# A nanobody against a YokE-like PH domain protein

The target, a YokE-like PH domain-containing protein from Actinomycetospora: MPSMAHPIRHGSTTPDHPRRPHPLSARLPRFDETVQYDVIRDSLMPEEQIDGVYASDSAIALCGITNRRVILLDTAFPGGRAALITAPYSRITTVAYVSTEDDPIFSRTVAIQIGRTFYEVTCRGEQQAAEIHDLITWHLID

The starting nanobody: DVQLQASGGGSVQAGGSLRLSCVASQNGIESMPMGWYRQVPGSQRERVALIFKDTITYAGSVEGRFTISRDNAKNSIYLQMNNLKPEDSAVYYCRAVKGSNYWGQGTQVTVSS

Predicted starting complex, target first:
Amino acid sequence: MPSMAHPIRHGSTTPDHPRRPHPLSARLPRFDETVQYDVIRDSLMPEEQIDGVYASDSAIALCGITNRRVILLDTAFPGGRAALITAPYSRITTVAYVSTEDDPIFSRTVAIQIGRTFYEVTCRGEQQAAEIHDLITWHLID
Amino acid sequence: DVQLQASGGGSVQAGGSLRLSCVASQNGIESMPMGWYRQVPGSQRERVALIFKDTITYAGSVEGRFTISRDNAKNSIYLQMNNLKPEDSAVYYCRAVKGSNYWGQGTQVTVSS
């Protein structure tokens, strides 16, 4: 698949792109049921695998977590634009629960620090926030 | 805290098979990333496999030969290792993430040529 750096492919010989170990159908029961899953899928590099895709109620509309990077769809990019942000794990320094009042680990908001910027992902519920936090933590190892 | 206990290591000849098991002390293991790492003395641990809900990811060096699976009722994950090669020799560690990192004690796998 052509994203900026890599296109989506399906195999002509064969099974087109893919070695997609799961179908690319709109049925994504392991993720939020967002129609924006295709945005993440279409931007994957060869042999890149999705660990999770999550819808968000914040300026970040979508958070994709892969075996190589975090992908964020930022709908409040300057100038009224949207941006598809990619961050390899080497550029992520912090993943944190964020709350205004209660114990932060019960929050539905996770902040992801890329460089010096925090991006907030506000999930439908605490379970999805925990999943994002834990998947990113898994990849930040060490 | 999540406690993890790994087992199933041993010695086999190249081409052989082993099955590793990892039992977690907490329920709900489908909702946390879990998987296997391995380490050769003097090297960093390397990821072997990840399982999370319906998603499974393998290191390229083991894809097609190793299979990770999960049994939610037994709070366990497994690694079926087929067609083993000497370079698969390592200490294998089970890992889980739930707010923090949790590691099992390793189980040694030794593959003789």
């Amino acid at each position: 698949m052509p994203s900026m750096a890599h296109p989506i492919r399906h195999g002509s010989t064969t099974p087109d792109h893919p070695r997609r170990p799961h179908p690319l159908s709109a049925r994504l029961p392991r993720f939020d049921e967002t129609v924006q899953y295709d945005v993440i899928r279409d931007s994957l590099m060869p042999e890149e695998q999705i660990d999770g895709v999550y819808a968000s109620d914040s300026a970040i509309a979508l958070c994709g977590i892969t075996n190589r990077r975090v992908i964020l769809l930022d709908t409040a990019f300057p100038g009224g634009r949207a941006a598809l942000i990619t961050a390899p794990y080497s550029r992520i320094t912090t993943v944190a629960y964020v709350s205004t009042e209660d114990d932060p680990i019960f929050s539905r908001t996770v902040a992801i620090q890329i460089g010096r910027t925090f991006y907030e992902v506000t999930c439908r519920g605490e379970q999805q926030a925990a999943e994002i936090h834990d998947l990113i933590t898994w990849h930040l190892i060490d | 805290d999540v406690q993890l206990q790994a087992s199933g290591g041993g010695s086999v000849q190249a081409g052989g098979s082993l099955r590793l098991s990892c039992v977690a002390s907490q329920n709900g293991i489908e909702s946390m990333p879990m998987g296997w790492y391995r380490q050769v003395p003097g090297s960093q641990r390397e990821r072997v496999a990840l399982i999370f809900k319906d998603t499974i990811t393998y290191a390229g060096s083991v894809e097609g030969r190793f299979t990770i699976s999960r049994d939610n009722a037994k709070n366990s994950i497994y690694l079926q290792m087929n067609n083993l090669k000497p370079e698969d020799s390592a200490v294998y560690y089970c890992r889980a993430v739930k707010g923090s990192n949790y590691w099992g004690q390793g189980t040694q796998v030794t593959v003789s040529s």

Residues are numbered sequentially along each chain, without an antibody numbering scheme. All structures and changes in binding described here are predictions, not measurements.

The site centres on a helix near the target's C-terminus that presents Glu131, Asp134, Leu135, Thr137 and Trp138. The nanobody surrounds Trp138 with Pro33, Tyr37, Arg47, Leu50, Arg95 and Val97, while its CDR2 also reaches the target's Arg30 and Gln49. Each mutant is made from the best design so far, the parent sequence, and compared with it.

## Mutant 1

With isoleucine in place of Pro33, methionine in place of Leu50 and tyrosine in place of Arg95, predicted binding strength shrinks sharply. These residues, from CDR1, CDR2 and CDR3 respectively, all lie against the target's Trp138 in the parent. The mutant cannot be placed reliably, perhaps because so much of the tryptophan's surroundings changes at once.

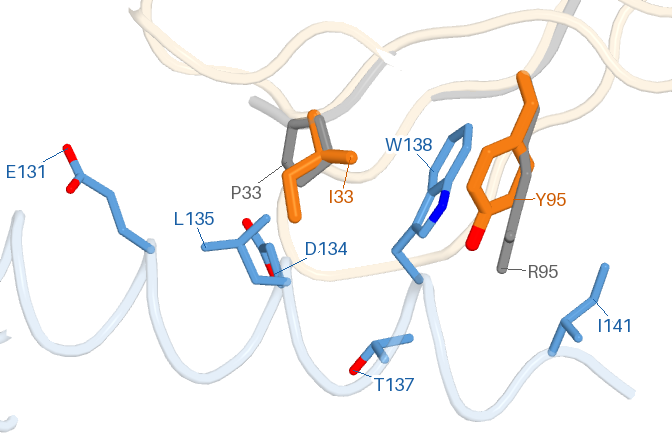
Ile33 and Tyr95 overlaid on the parent pose near target Asp134, Leu135 and Trp138, with old side chains gray, new ones orange and target residues blue. Dashes in these pictures mark polar contacts in a single prediction; the discussion ignores those that don't recur across predictions.

## Mutant 2

CDR3 takes arginine in place of Lys98 and tyrosine in place of Asn101, and the parent is predicted to be much the better binder. Lys98 only grazes the target's Asp134, and Asn101 its Thr137. Such light contacts do not explain why the mutant has no dependable binding position.

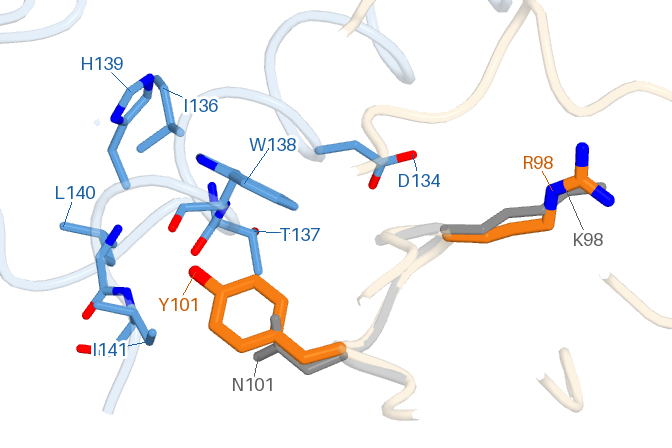
Arg98 and Tyr101 overlaid on the parent pose near target Asp134, Thr137 and Ile141.

## Mutant 3

In this model, valine in place of Gly35 and phenylalanine in place of Tyr58 leave the nanobody far worse at binding. Tyr58, in CDR2, has no steady contact with the target, while Gly35, in CDR1, just reaches its Trp138. No clear pose emerges. A side chain at 35 might crowd the tryptophan, though the two mutations cannot be separated.

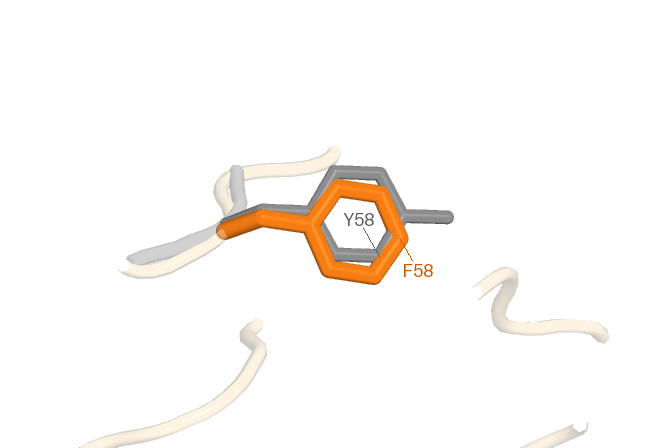
Phe58 overlaid on the parent pose, with no target residue close enough to draw.

## Mutant 4

The modeled complex suggests that isoleucine in place of Ser31, lysine in place of Gly35 and arginine in place of Leu50 greatly loosen binding. Ser31, in CDR1, only skims the target's Gln127 and Glu131. The other mutations put long, charged side chains beside its Trp138, where they may be costly to bury. The mutant's placement is uncertain.

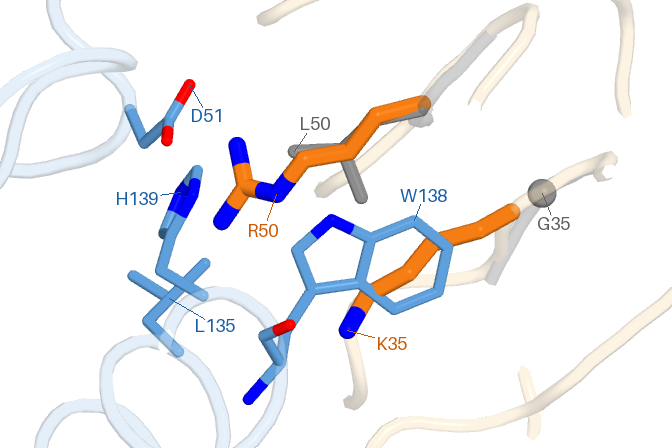
Lys35 and Arg50 overlaid on the parent pose near target Asp51, Leu135 and Trp138.

## Mutant 5

For glutamine in place of Leu50, methionine in place of Arg95 and asparagine in place of Val97, the prediction is a large loss. Leu50 and CDR3's Val97 give the target's Trp138 a nonpolar surround, which amides would plausibly spoil. Methionine also cannot make Arg95's side-chain hydrogen bond to the Trp138 backbone. No trustworthy pose remains.

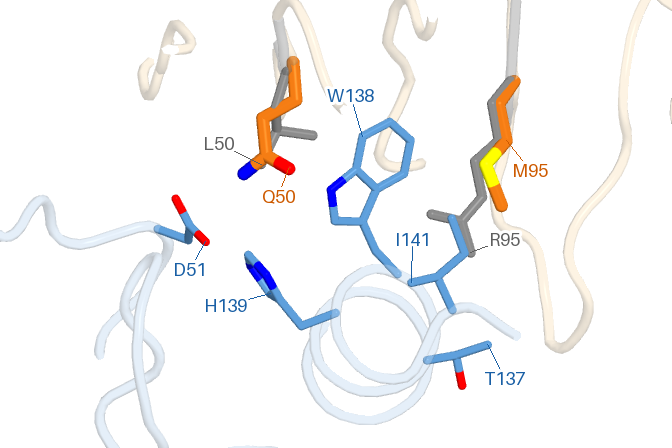
Gln50 and Met95 overlaid on the parent pose near target Asp51, Trp138 and Ile141.

## Mutant 6

With serine in place of Thr55 and leucine in place of Val97, predicted affinity decreases steeply. Thr55, in CDR2, hydrogen-bonds to the target's Arg30, and Val97 nestles against its Asp134, Thr137 and Trp138. Both mutations are conservative, yet the mutant finds no settled position. Serine keeps the hydroxyl, whereas the longer leucine may fit poorly against the helix.

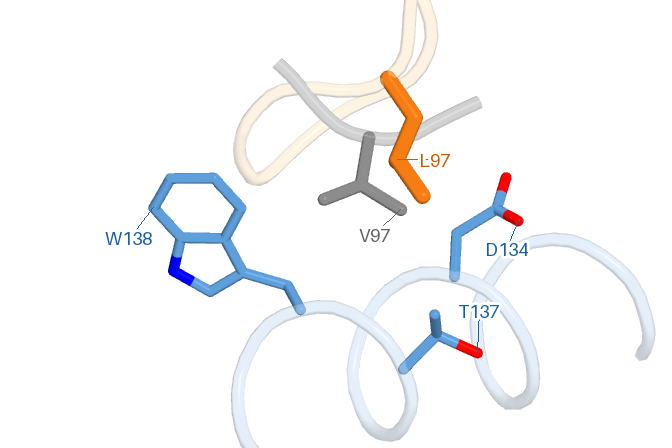
Leu97 beside target Asp134, Thr137 and Trp138.

## Mutant 7

Given tyrosine in place of Leu50, serine in place of Phe52 and glycine in place of Arg95, computed binding strength falls a long way. Phe52, in CDR2, covers the target's Glu131 and Leu135. Removing both that ring and the Arg95 side chain probably strips too much from the interface, and with no reliable pose, Tyr50 cannot be judged separately.

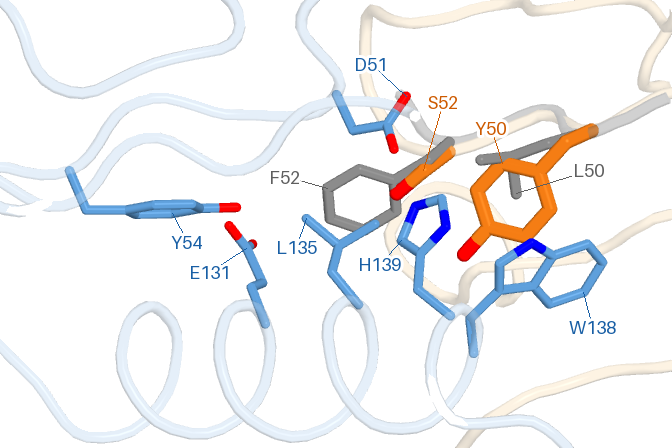
Tyr50 and Ser52 overlaid on the parent pose near target Asp51, Glu131, Leu135 and Trp138.

## Mutant 8

This mutant has threonine in place of Ser31, phenylalanine in place of Arg95 and glutamate in place of Val97, and the prediction strongly favors the parent. The new contacts cannot be defined. Glu97 would bring negative charge up against the target's Asp134 just as Arg95's positive charge disappears, a likely source of repulsion.

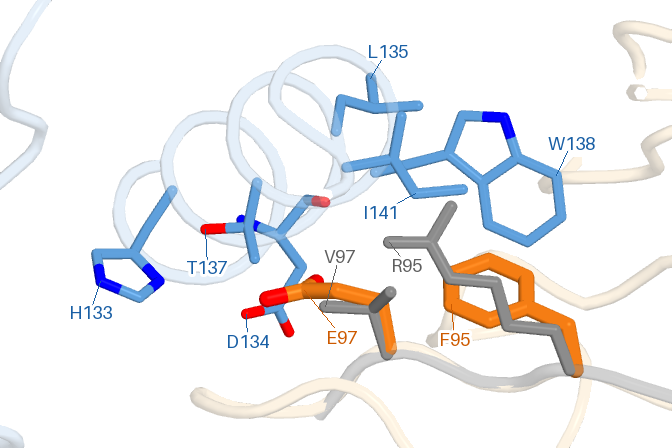
Phe95 and Glu97 overlaid on the parent pose near target Asp134, Thr137 and Trp138.

## Mutant 9

Lysine in place of Gly35 and tyrosine in place of Arg95 appear, in the model, to make a much poorer binder. Arg95 lies along the target's Trp138 and Ile141, and the mutant has no convincing pose. Lys35 preserves the net charge, but presumably cannot reproduce the arginine's shape and hydrogen bond from another position.

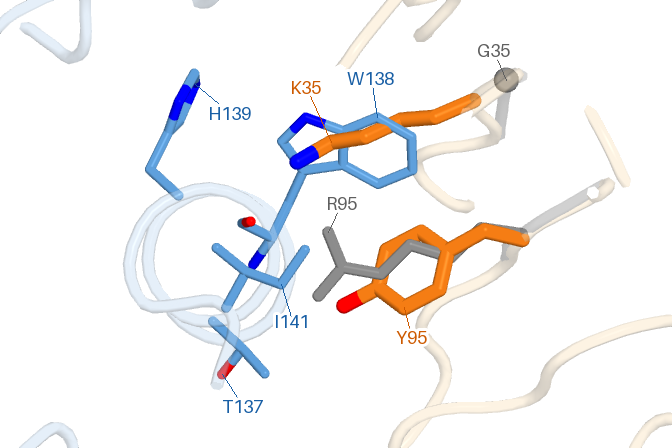
Lys35 and Tyr95 overlaid on the parent pose near target Trp138, His139 and Ile141.

## Mutant 10

Modeling suggests that tyrosine in place of Thr57 and valine in place of Arg95 loosen binding considerably. Thr57, in CDR2, rests against the target's Gln49 and hydrogen-bonds to it. A bulky ring may not fit there, and valine lacks Arg95's reach and polar tip. The mutant's position is unresolved, and either mutation could be responsible.

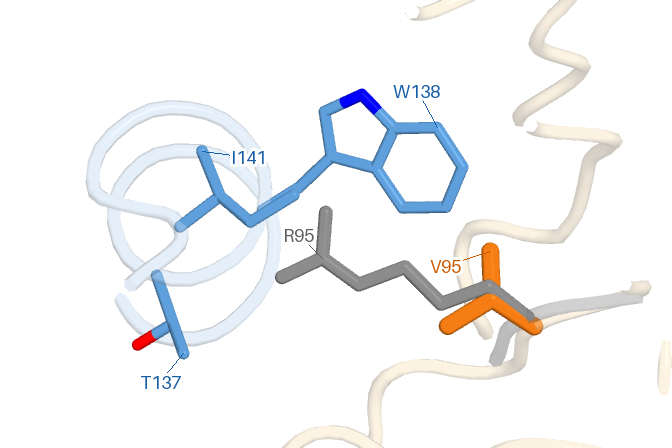
Val95 overlaid on the parent pose near target Thr137, Trp138 and Ile141.

## Mutant 11

For serine in place of Thr55 and arginine in place of Lys98, the prediction is a gain. Where Thr55 hydrogen-bonded to the target's Arg30, Ser55 bonds to its Asp51, a carboxylate well suited to a hydroxyl donor. Arg98, like the lysine, only brushes target Asp134. The nanobody's Thr57 stops leaning on Gln49 but keeps its hydrogen bond.

The new partner for position 55 is a plausible explanation, though neither mutation is tested alone. Their success together casts suspicion on Tyr101 in mutant 2 and Leu97 in mutant 6. This mutant becomes the parent sequence.

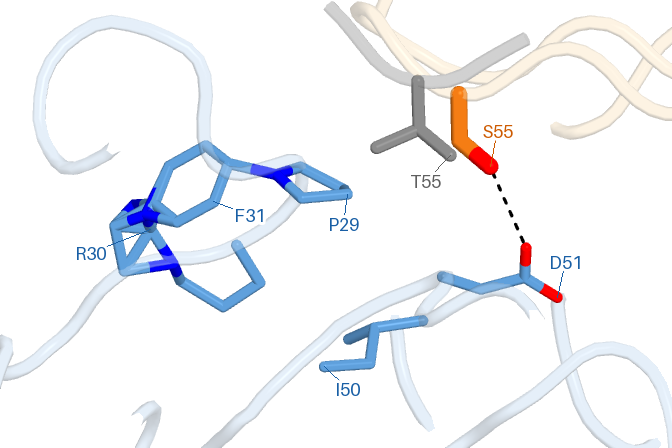
Ser55 near target Arg30, Ile50 and Asp51.

## Mutant 12

With serine in place of Thr57 and aspartate in place of Asn101, expected affinity decreases markedly. In the new parent, Thr57 bonds to the target's Gln49 and Asn101 sits against its Ile141. The mutant has no secure pose. A carboxylate may be unwelcome beside that hydrophobic residue and the target's acidic C-terminus.

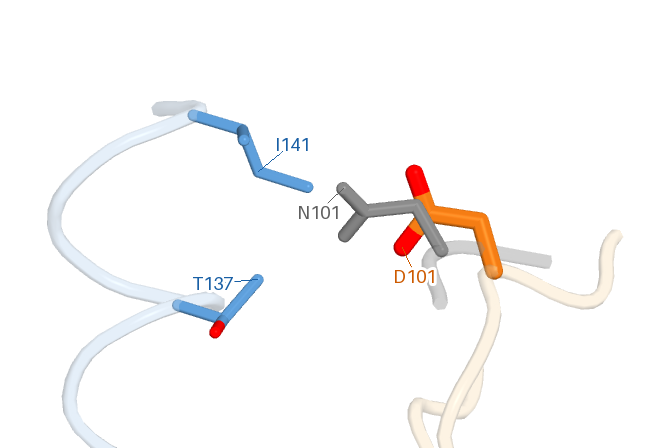
Asp101 beside target Thr137 and Ile141.

## Mutant 13

With phenylalanine in place of Leu50, serine in place of Thr57 and aspartate in place of Asn101, predicted binding strength drops heavily. This is mutant 12 with an aromatic ring added next to the target's Trp138. Whatever that ring offers, it does not restore a well-defined complex in this combination.

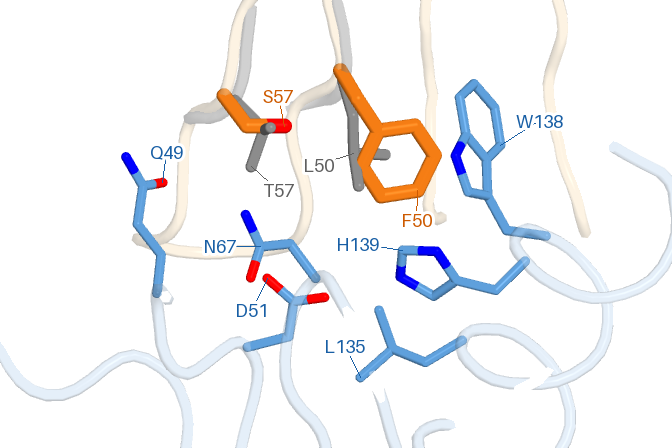
Phe50 and Ser57 overlaid on the parent pose near target Gln49, Asp51 and Trp138.

## Mutant 14

Against a mutant with serine in place of Leu50, phenylalanine in place of Asp54 and aspartate in place of Asn101, the parent is predicted to bind far better. Asp54, in CDR2, is at the fringe, by the target's Arg27 and Leu28. Serine would leave Trp138 less covered, but the pose is unreliable, and Asp101 is again a suspect.

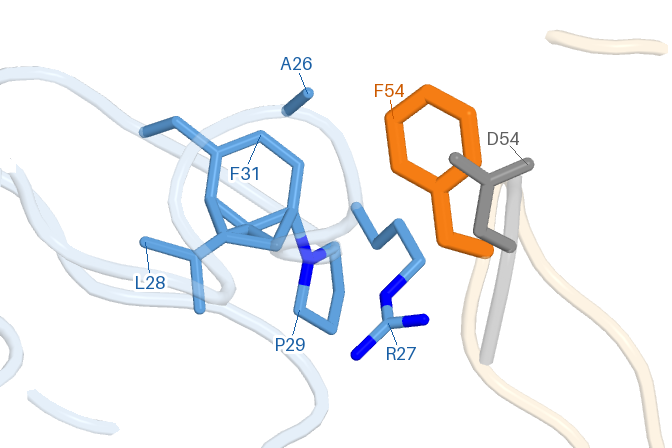
Phe54 overlaid on the parent pose near target Arg27, Leu28 and Pro29.

## Mutant 15

In this model, tyrosine in place of Ser31, phenylalanine in place of Leu50 and serine in place of Thr57 leave the nanobody far better at binding. Phe50 keeps the leucine's contact with target Trp138 and extends to Asp51, so its broad ring may fill the space between them better. Tyr31, like the serine, only skims the target's Gln127 and Glu131, and Ser57 gives up the hydrogen bond to Gln49.

Mutant 13 also had Phe50 and Ser57, so the difference comes from keeping Asn101, adding Tyr31, or both. No single mutation can take the credit. All three are carried into the new parent sequence.

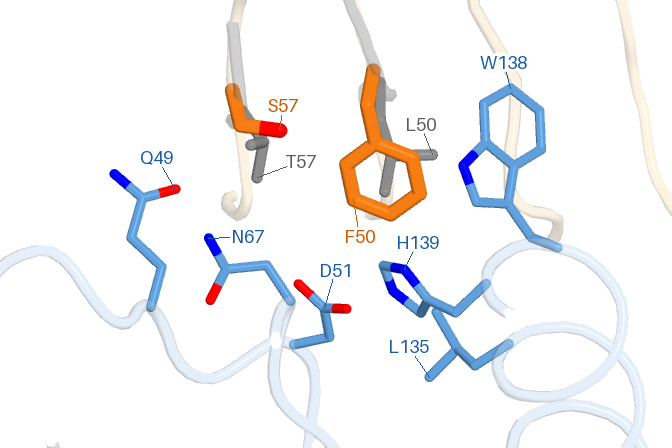
Phe50 and Ser57 near target Gln49, Asp51 and Trp138.

## Mutant 16

The model suggests that alanine in place of Pro33, leucine in place of Met34 and tyrosine in place of Val97 loosen binding severely. Pro33 fits against the target's Asp134, Leu135 and Trp138, while its CDR1 neighbour Met34 hardly reaches Trp138. No firm pose is found. Alanine may leave a gap where the proline ring sat, and tyrosine may overfill valine's place.

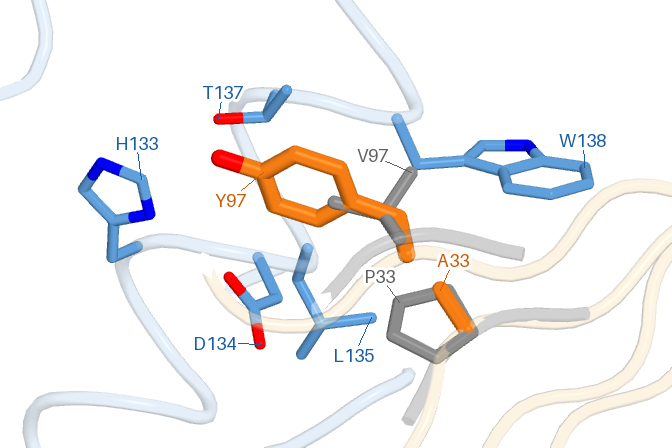
Ala33 and Tyr97 overlaid on the parent pose near target Asp134, Leu135 and Trp138.

## Mutant 17

For alanine in place of Gly35, threonine in place of Arg95 and aspartate in place of Asn101, the computed result is a large loss. In this parent, Asn101 just reaches the target's Thr137, and Arg95 forms a salt bridge with its Asp142 besides holding Trp138. The mutant cannot be positioned with confidence. Removing that positive charge and adding a negative one nearby probably suits this acidic site badly, and Ala35 may add crowding.

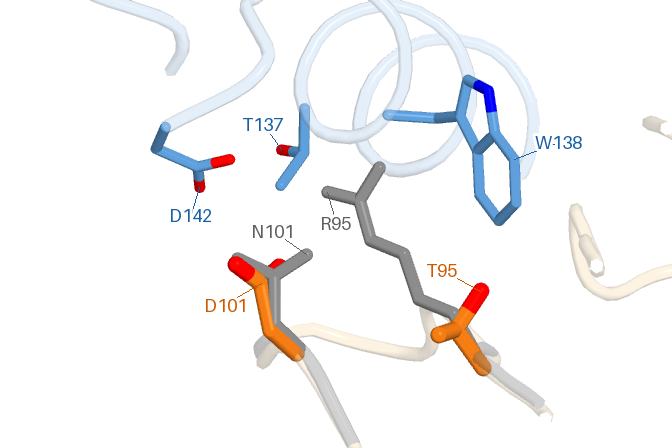
Thr95 and Asp101 overlaid on the parent pose near target Thr137, Trp138 and Asp142.

## What this target wants

The best design is mutant 15, which carries Tyr31, Phe50, Ser55, Ser57 and Arg98. It has a confidently modeled interface and is predicted to bind far better than the starting nanobody.

Its sequence: DVQLQASGGGSVQAGGSLRLSCVASQNGIEYMPMGWYRQVPGSQRERVAFIFKDSISYAGSVEGRFTISRDNAKNSIYLQMNNLKPEDSAVYYCRAVRGSNYWGQGTQVTVSS

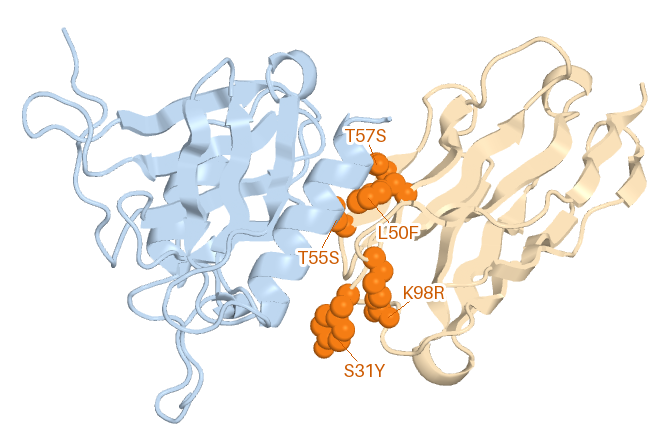
The final complex, with the target pale blue, the nanobody pale orange and side chains that differ from the start as orange spheres.

The predictions favor a close, largely nonpolar enclosure for the target's Trp138: the nanobody's Pro33, framework Tyr37, aromatic Phe50 and compact Val97. Arg95 completes it, bonding to the Trp138 backbone and pairing with Asp142.

Around that core, they favor partners for the target's acidic residues. The small Ser55 hydroxyl bonds to Asp51, Lys53 pairs with Glu131, and the Gly99 backbone bonds to Asp134, while the Phe52 ring spans Asp51, Glu131 and Leu135. The original hydrogen bonds to target Arg30 and Gln49 appear dispensable.

The predictions argue against replacing the nanobody's Pro33, Arg95 or Val97, adding a side chain at Gly35, or putting aspartate or tyrosine at 101. Every mutant that did so fared far worse, but each also carried other mutations, so these warnings remain inferences.